# Fitting a minibinder to ribosomal protein uL22

The site on large ribosomal subunit protein uL22 posed a problem of mixed chemistry. Nonpolar side chains lay among acidic and basic ones, on a surface made of helices and loops. A binder covering such a surface gains from burying carbon, but pays for every polar group that it takes away from water without supplying a new partner.

The target sequence was: MTKLDTTAEVKAIARYVRMSPLKVRRVLDQIRGRSYREALIILEFMPYKACEPVLKVLRSAVANAEHNEGLEPADLVVSQAFADGGPSLRRFRPRAQGRAYQIRKPTCHITVAVAPALADN

The starting design, a helical minibinder of 73 residues, was: PSLIEEFFEIIDESAEEFPGSEQAERKDVIRRKIEAYRENGLRDEEEFDRILAENKRVWEEELEELREAAANQ

Computed backbone of the complex, before any changes:
Amino acid sequence: MTKLDTTAEVKAIARYVRMSPLKVRRVLDQIRGRSYREALIILEFMPYKACEPVLKVLRSAVANAEHNEGLEPADLVVSQAFADGGPSLRRFRPRAQGRAYQIRKPTCHITVAVAPALADN
Amino acid sequence: PSLIEEFFEIIDESAEEFPGSEQAERKDVIRRKIEAYRENGLRDEEEFDRILAENKRVWEEELEELREAAANQ
């Protein structure tokens, strides 16, 4: 278990992503606690569309850490990765009987935070 | 067969059996990414192989889930 400097933790959030939080969470669970490099490789090869928005948020968090705190991406570990449920989007579909019916499309908010690893000495 | 060849076999099998799935849509992206990693060199080949094996297992599990869903129709 890598020790992290949580005082240097930097995050990014993508809001109103048009995906189920459950589908996003299965991807986030795979990257939590991984180094930035490992997380990138994991996200590129998993079989889920949710990898695309998660990768974008991860890259944003790392860019924020590099730009704002001067941290090296190679030193960063994913310290937090979670999704909150957002509002459902309402859609109407025509039916064979001529009546429309309402369907709900889920949304979520994705948060990824990164922090530099502490040296063991 | 190499681990990369085994990985592509499961990806191709998933795409052929379930061509409308999100797994089938990911196939071309993943193939391009692996080719780029091979062309640009691997900093740690053992790390890459470990992660690839983990993802191969995820692909196998997803293919089985697709088959189970299809069998329940």
């Amino acid at each position: 278990m890598t020790k992290l400097d949580t005082t240097a933790e930097v995050k990014a959030i993508a809001r109103y992503v048009r995906m189920s939080p459950l589908k996003v969470r299965r991807v986030l669970d795979q990257i939590r606690g991984r180094s930035y490099r490992e997380a990138l490789i994991i996200l590129e090869f998993m079989p889920y569309k949710a990898c695309e928005p998660v990768l974008k948020v991860l890259r944003s968090a790392v860019a924020n850490a590099e730009h704002n705190e001067g941290l090296e991406p190679a030193d960063l570990v994913v310290s937090q990765a979670f999704a909150d449920g957002g509002p459902s989007l309402r859609r109407f579909r025509p039916r064979a009987q001529g009546r429309a019916y309402q369907i709900r499309k889920p949304t979520c908010h994705i948060t990824v935070a990164v922090a530099p690893a502490l040296a063991d000495n | 067969p190499s681990l990369i060849e085994e990985f592509f076999e499961i990806i191709d099998e998933s795409a052929e059996e379930f061509p409308g799935s999100e797994q089938a849509e990911r196939k071309d992206v993943i193939r391009r990414k692996i080719e780029a990693y091979r062309e640009n060199g691997l900093r740690d080949e053992e790390e890459f192989d470990r992660i690839l094996a983990e993802n191969k297992r995820v692909w196998e599990e997803e293919l089985e889930e697709l088959r189970e869903a299809a069998a329940n129709q």

No experiment stands behind these structures or binding outcomes; all are computed predictions. Each candidate carried a swap, chosen by a script, and was compared with the incumbent, the best design up to that point.

## The target's helical face and adjoining loop

The first candidate carried E54H, in the binder's third helix. The starting design had no reliable placement on the target, so its Glu54 had no contacts to assign. The swap left predicted binding about where it was. The histidine version could not be placed either, and the starting design remained the incumbent.

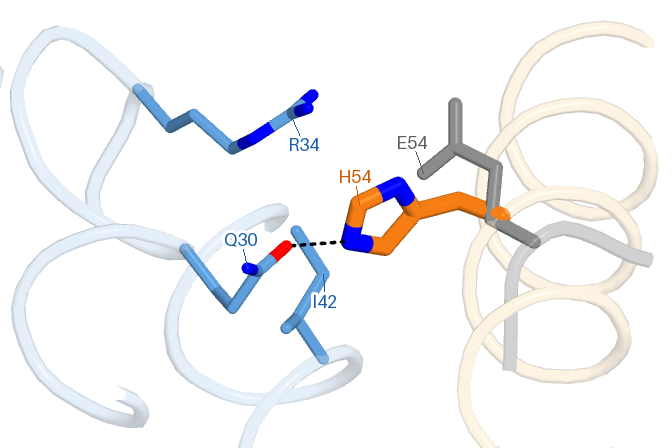
E54H is shown with the old side chain in gray, the new one in orange, and target residues Gln30, Arg34 and Ile42 in blue. Only one of the repeated predictions is pictured each time, with dashes for its possible hydrogen bonds; the text follows the consensus of the predictions, so the two can differ.

Next came I30V, in the second helix, where the binder's Ile30 likewise had no defined partners. With this swap introduced, predicted affinity rose, and the candidate became the incumbent. The complex now had a credible geometry, with Val30 resting against the target's Phe45. Valine keeps isoleucine's branching but is one carbon smaller, so it may have made room for the ring, although there was no earlier pose to compare.

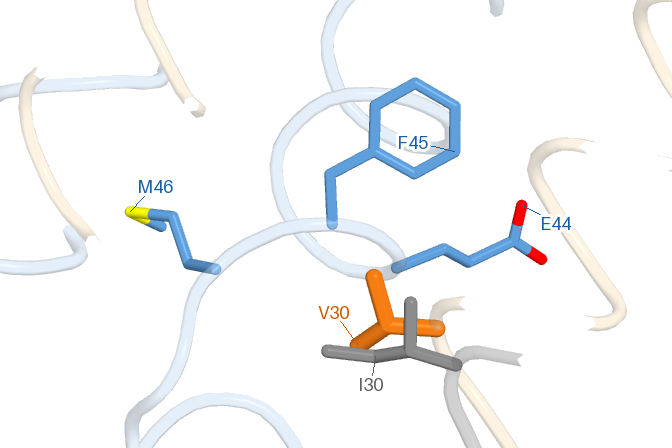
I30V is shown beside target residues Glu44, Phe45 and Met46.

E62F replaced a third-helix glutamate that formed a salt bridge with the target's Arg26 and lay against the target's Tyr48, hydrogen-bonding to it. Put simply, the modelled binder stuck less tightly, and the swap was dropped. The candidate no longer had a dependable placement. A rigid phenyl ring may have been too bulky here, in addition to offering neither polar interaction.

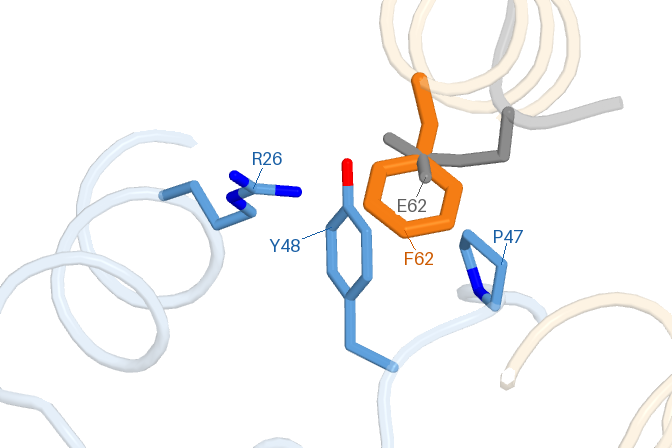
E62F is shown with target residues Arg26, Pro47 and Tyr48.

## Around the target's Arg34 and Ile42

E54H was then tried on the Val30 incumbent, in which Glu54 formed a salt bridge with the target's Arg34. Predicted binding after the swap was stronger, and it was kept. His54 hydrogen-bonded to the target's Gln30 and leaned on its Ile42. Elsewhere, the binder's Glu65 paired with the target's Arg26, while the binder's own Arg26 lost contacts with target Leu43, Glu44 and Cys51.

An imidazole can pack and hydrogen-bond at once, which was plausibly worth more than the ion pair. The same swap had made no difference earlier, suggesting that it needed a binder already seated on the target.

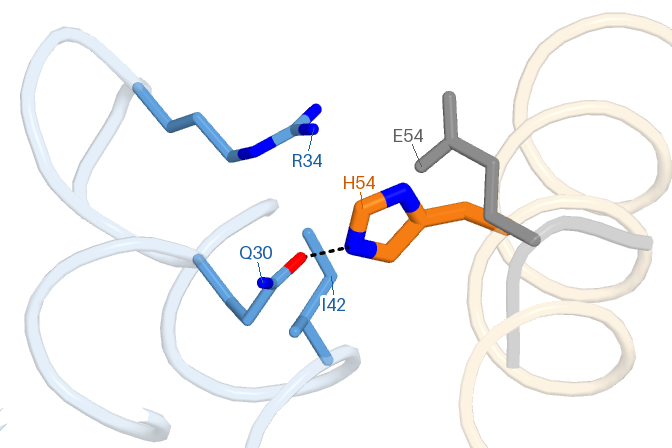
E54H is shown among target residues Gln30, Arg34 and Ile42.

Consider H54R, which exchanged that histidine, with its contacts to target Gln30 and Ile42, for arginine. It worsened predicted binding greatly, and His54 stayed. The new side chain brought a positive charge close to the target's Arg34, and the binder's Glu65 lost its salt bridge. Repulsion was the likely cause, since neither glutamate nor a mostly neutral histidine would have suffered it.

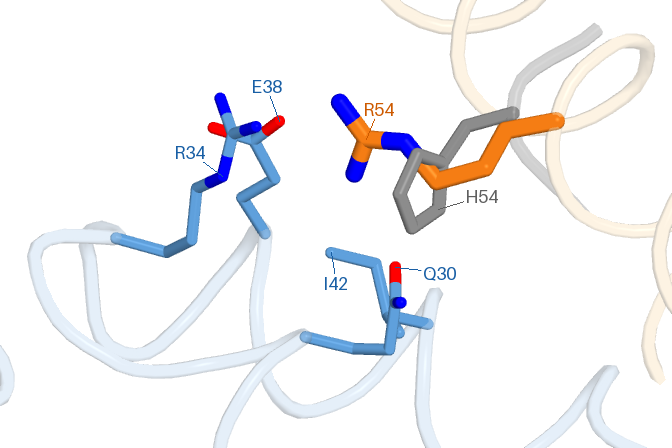
H54R is shown with target residues Gln30, Arg34, Glu38 and Ile42.

I51V shortened a third-helix side chain that nestled among the target's Glu38, Ile41, Ile42 and Phe45. With valine introduced, computed affinity fell, so the incumbent kept Ile51. Val51 still touched the nonpolar residues but no longer reached Glu38, which paired with the binder's Arg50. The smaller side chain probably filled this patch less well, and the new salt bridge did not make up the difference.

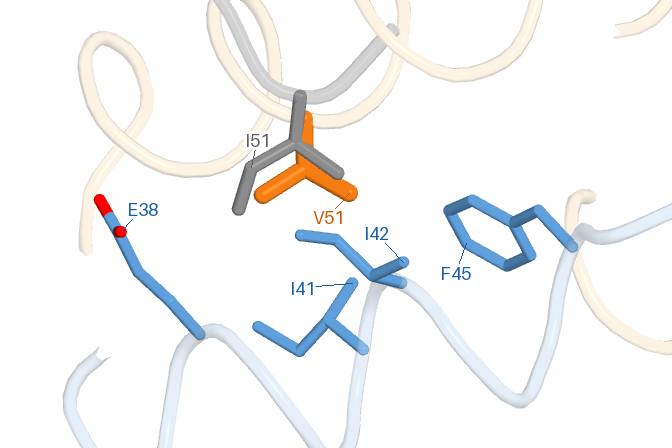
I51V is shown against target residues Glu38, Ile41, Ile42 and Phe45.

L42F altered a binder loop, where Leu42 only grazed the target's Arg37. In short, the binder was predicted to stick about as before, and the swap was not retained. Phe42 did reach the target's Ile41, but a contact at the margin may have buried too little to matter.

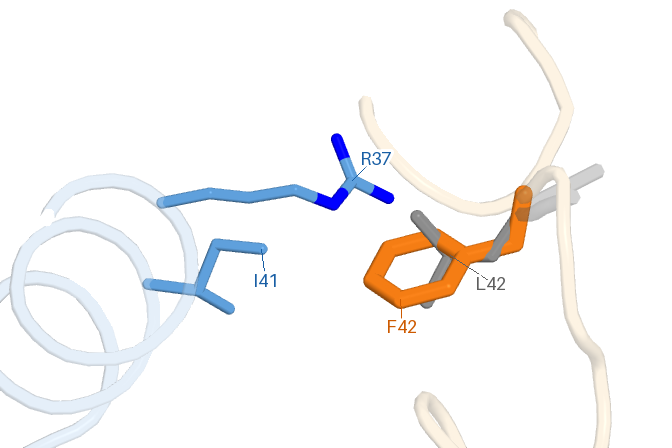
L42F is shown near target residues Arg37 and Ile41.

## The target's Glu44-to-Tyr48 segment

K33D reversed a charge in the second helix, where Lys33 lay along the target's Glu44 and Phe45 and formed a salt bridge with the glutamate. Modelled binding after the swap was weaker, and the lysine stayed. Asp33 still touched Phe45 but put its carboxylate near that of Glu44. Trading attraction for repulsion seems to have outweighed the polar contacts gained by the binder's Arg26 and Arg50.

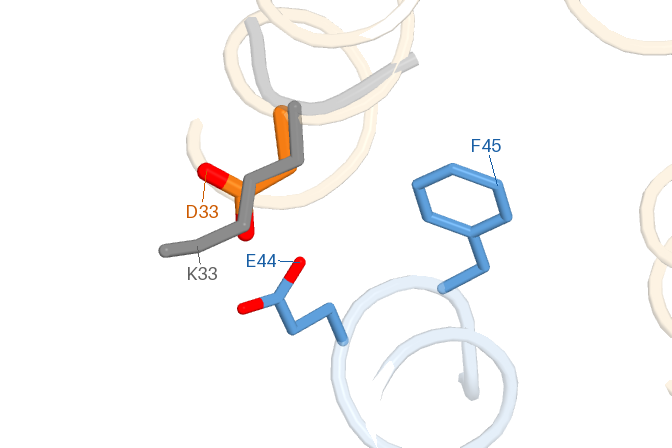
K33D is shown beside target residues Glu44 and Phe45.

Consider R26M, in the same helix. The binder's Arg26 rested on the target's Pro47 and Tyr48 and hydrogen-bonded to the backbone of target Met46 and Tyr48. The swap made predicted binding far worse and was discarded. No trustworthy arrangement of the complex remained. Methionine can imitate arginine's aliphatic stem but not its hydrogen-bonding head, so those bonds to the loop had probably helped to position the binder.

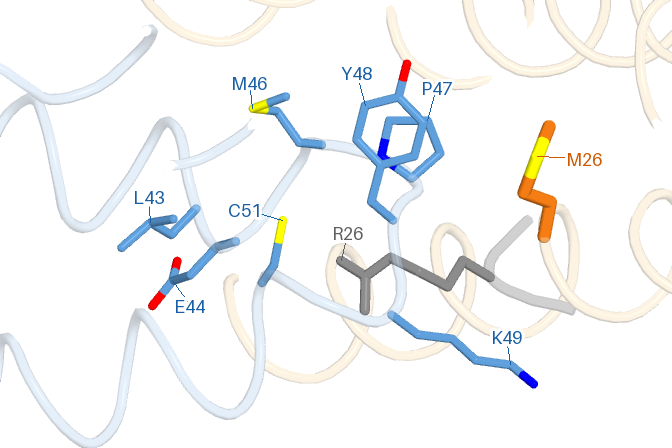
R26M is shown with target residues including Met46, Pro47, Tyr48 and Lys49.

V58I added a carbon to a third-helix valine that touched the target's Pro47 and Tyr48. With this swap introduced, predicted affinity rose, and it joined I30V/E54H in the incumbent. Ile58 kept those contacts and extended to the target's Gln30 and Met46. The binder's Asn55 gained a hydrogen bond to the Met46 backbone, and its Glu22 replaced Glu65 as a partner of the target's Arg26. The longer branch most likely filled space that valine had left open.

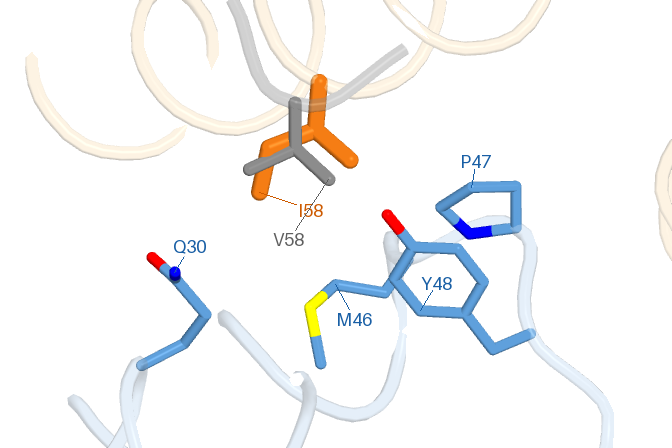
V58I is shown among target residues Gln30, Met46, Pro47 and Tyr48.

N55L changed that third-helix asparagine, which touched the target's Phe45 besides bonding to the Met46 backbone. Put simply, the binder was predicted to stick far less tightly, and Asn55 was retained. Leu55 contacted the target's Ile42, Phe45 and Met46, but its side chain could make no hydrogen bond. The binder's Glu22 and Arg26 also lost polar contacts. Leucine is close to asparagine in size, so the probable cost was covering a polar backbone group without satisfying it.

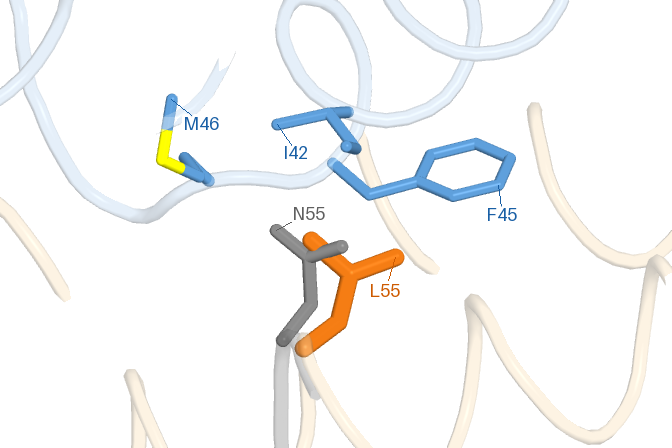
N55L is shown against target residues Ile42, Phe45 and Met46.

## The target's charged flanks and central Phe45

E47W replaced a glutamate early in the third helix that formed a salt bridge with the target's Arg37. Computed binding after the swap was about the same, and the incumbent stood. Trp47 spread over the target's Arg37, Glu38 and Ile41, while the binder's Ile51 lost touch with target Ile42. The gains and losses apparently cancelled.

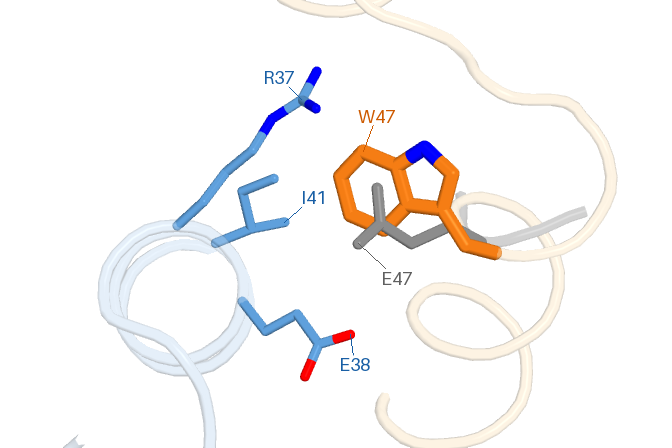
E47W is shown with target residues Arg37, Glu38 and Ile41.

Consider F7Y, which added a hydroxyl to a first-helix phenylalanine that just brushed the target's Phe45. It worsened predicted binding sharply and was dropped. Tyr7 hydrogen-bonded to the Phe45 backbone, but the binder's Ile51 lost its packing on that residue, and its Asn55 shifted from the backbone of target Met46 to that of Ile42. The hydroxyl may have disturbed a close fit, though the contacts alone did not explain so large a loss.

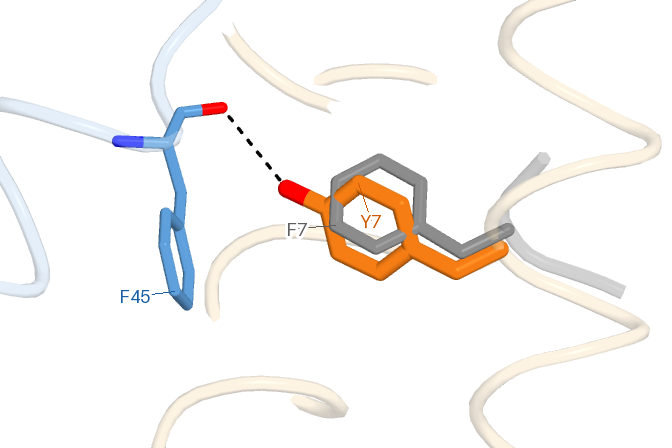
F7Y is shown next to the target's Phe45.

E62V removed the binder glutamate that paired with the target's Arg26 and both packed and hydrogen-bonded with its Tyr48. With valine introduced, predicted affinity held steady, and the incumbent kept Glu62. Val62 still touched Tyr48, and among several rearrangements the binder's Glu65 took over the pairing with target Arg26. The charge at position 62 thus looked dispensable, which pointed to size or shape as phenylalanine's problem there.

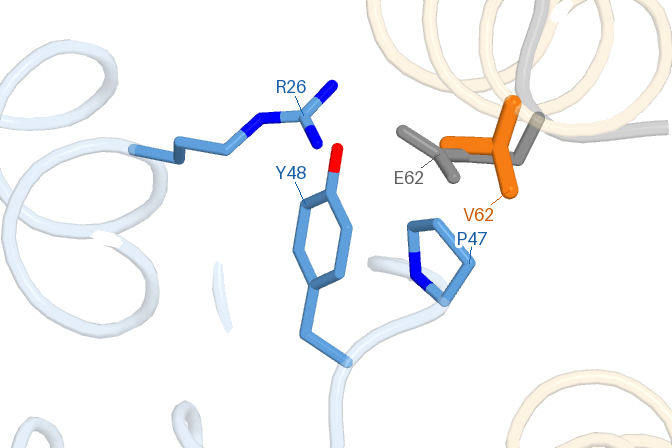
E62V is shown beside target residues Arg26, Pro47 and Tyr48.

## The target's backbone near Pro47

W59M replaced a third-helix tryptophan that lay against the target's Met46 and Pro47 and hydrogen-bonded to the backbone of its Phe45. In plain terms, the modelled binder stuck far less tightly, and the swap was rejected. The candidate could not be docked with any certainty. Methionine is hydrophobic, but presumably could not stand in for the indole's broad face and NH donor.

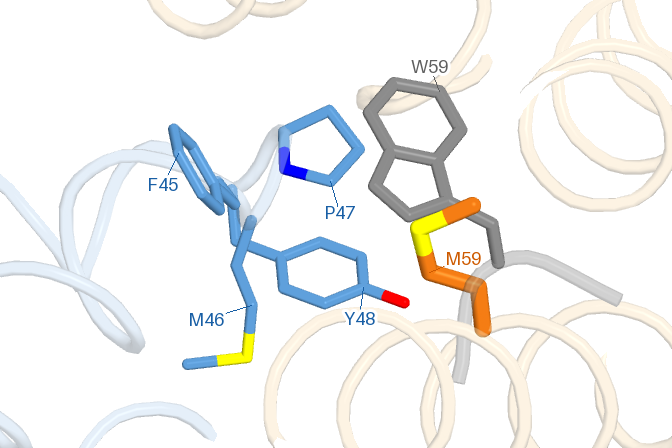
W59M is shown with target residues Phe45, Met46, Pro47 and Tyr48.

W59F put a different aromatic ring in place of the same tryptophan, facing target Phe45, Met46 and Pro47. Predicted binding after this swap was much weaker, and Trp59 stayed. Again no convincing placement emerged. Aromatic character alone seemed insufficient, but because both replacements lost size and the hydrogen bond together, neither showed which mattered more.

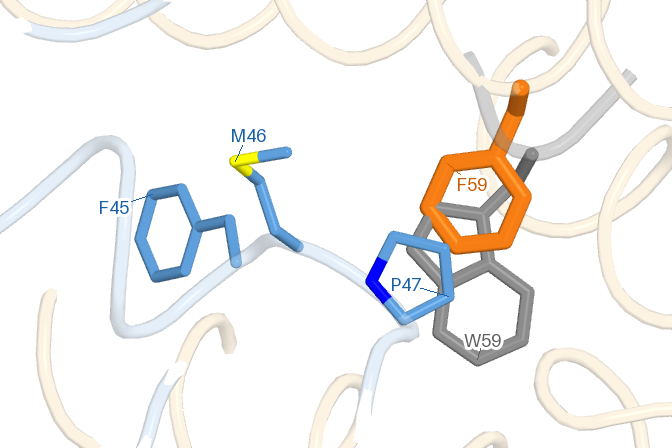
W59F is shown against target residues Phe45, Met46 and Pro47.

Consider Q23A, which cut a second-helix glutamine, in contact with the target's Pro47, back to a methyl group. It improved predicted binding and was carried forward. The backbone of Ala23 now hydrogen-bonded to that of Pro47. The binder's Asn55 moved its hydrogen bonding from target Met46 to the backbone of Ile42 and Phe45, and its Glu62 reached Pro47, while its Glu22 left the target's Arg26 and Tyr48. The small side chain probably let the main chains approach, and alanine's preference for helices may have helped.

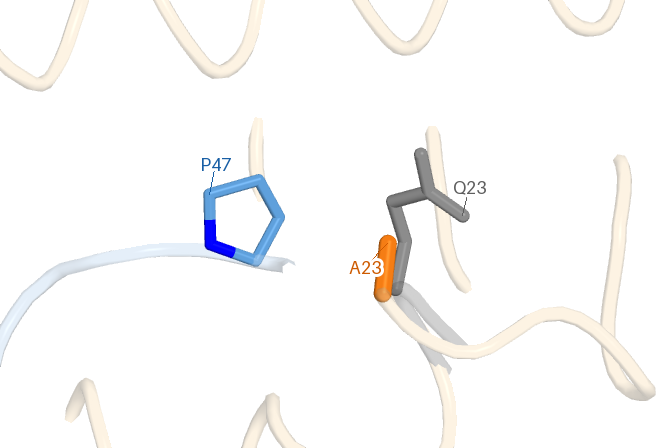
Q23A is shown next to the target's Pro47.

K33R exchanged the binder lysine that lay over the target's Glu44 and Phe45 and paired with the former. With arginine introduced, computed affinity was little changed, and Lys33 remained. Arg33 kept the packing, hydrogen-bonded to the Glu44 backbone and formed a salt bridge with the target's Glu52. Set beside the aspartate result, this suggested that either long, positive side chain suited this acidic patch.

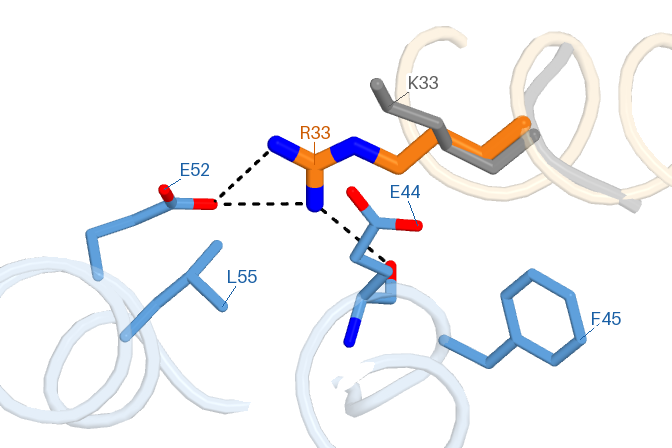
K33R is shown among target residues Glu44, Phe45, Glu52 and Leu55.

## The interface as a whole

The best design carried Q23A/I30V/E54H/V58I. It was predicted to bind far better than the start, with a confidently modelled interface formed by its second and third helices.

Its sequence was: PSLIEEFFEIIDESAEEFPGSEAAERKDVVRRKIEAYRENGLRDEEEFDRILAHNKRIWEEELEELREAAANQ

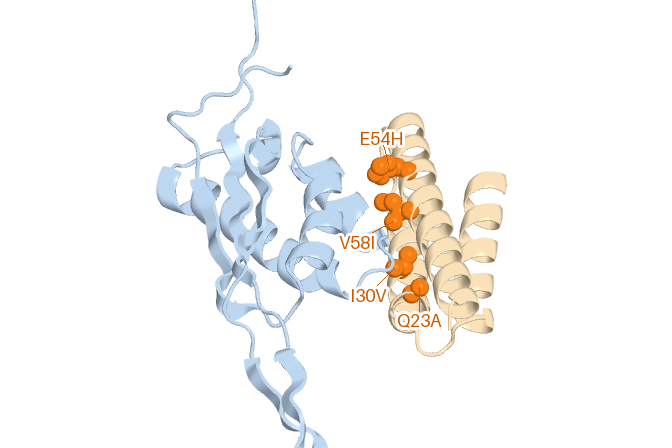
The whole final complex is shown with the target in pale blue, the binder in pale orange, and the side chains that differ from the start as orange spheres.

The predictions favored a closely fitted nonpolar cradle for the target's Phe45, lined by the binder's Val30, Ile34, Tyr37, Phe48, Ile51 and Leu52, of which only positions 30 and 51 were varied. A single carbon mattered in either direction: valine was preferred at binder position 30, but isoleucine at 51 and, against the target's Pro47 and Tyr48, at 58.

They also favored hydrogen bonds to the target's backbone from Ile42 to Pro47, supplied by the binder's Arg26, Asn55 and Trp59 and by the main chain of a small Ala23. Around this core, the preferred binder residues were histidine at 54, facing the target's Gln30, and lysine or arginine at 33, near the target's Glu44. Binder positions 42, 47 and 62 each tolerated a swap without gain.

The predictions argued against like charges beside the target's Arg34 or Glu44, a bulky ring at binder position 62, and an added hydroxyl at binder position 7. They also consistently disfavored replacing the binder's backbone-binding Arg26, Asn55 or Trp59 with a purely hydrophobic side chain.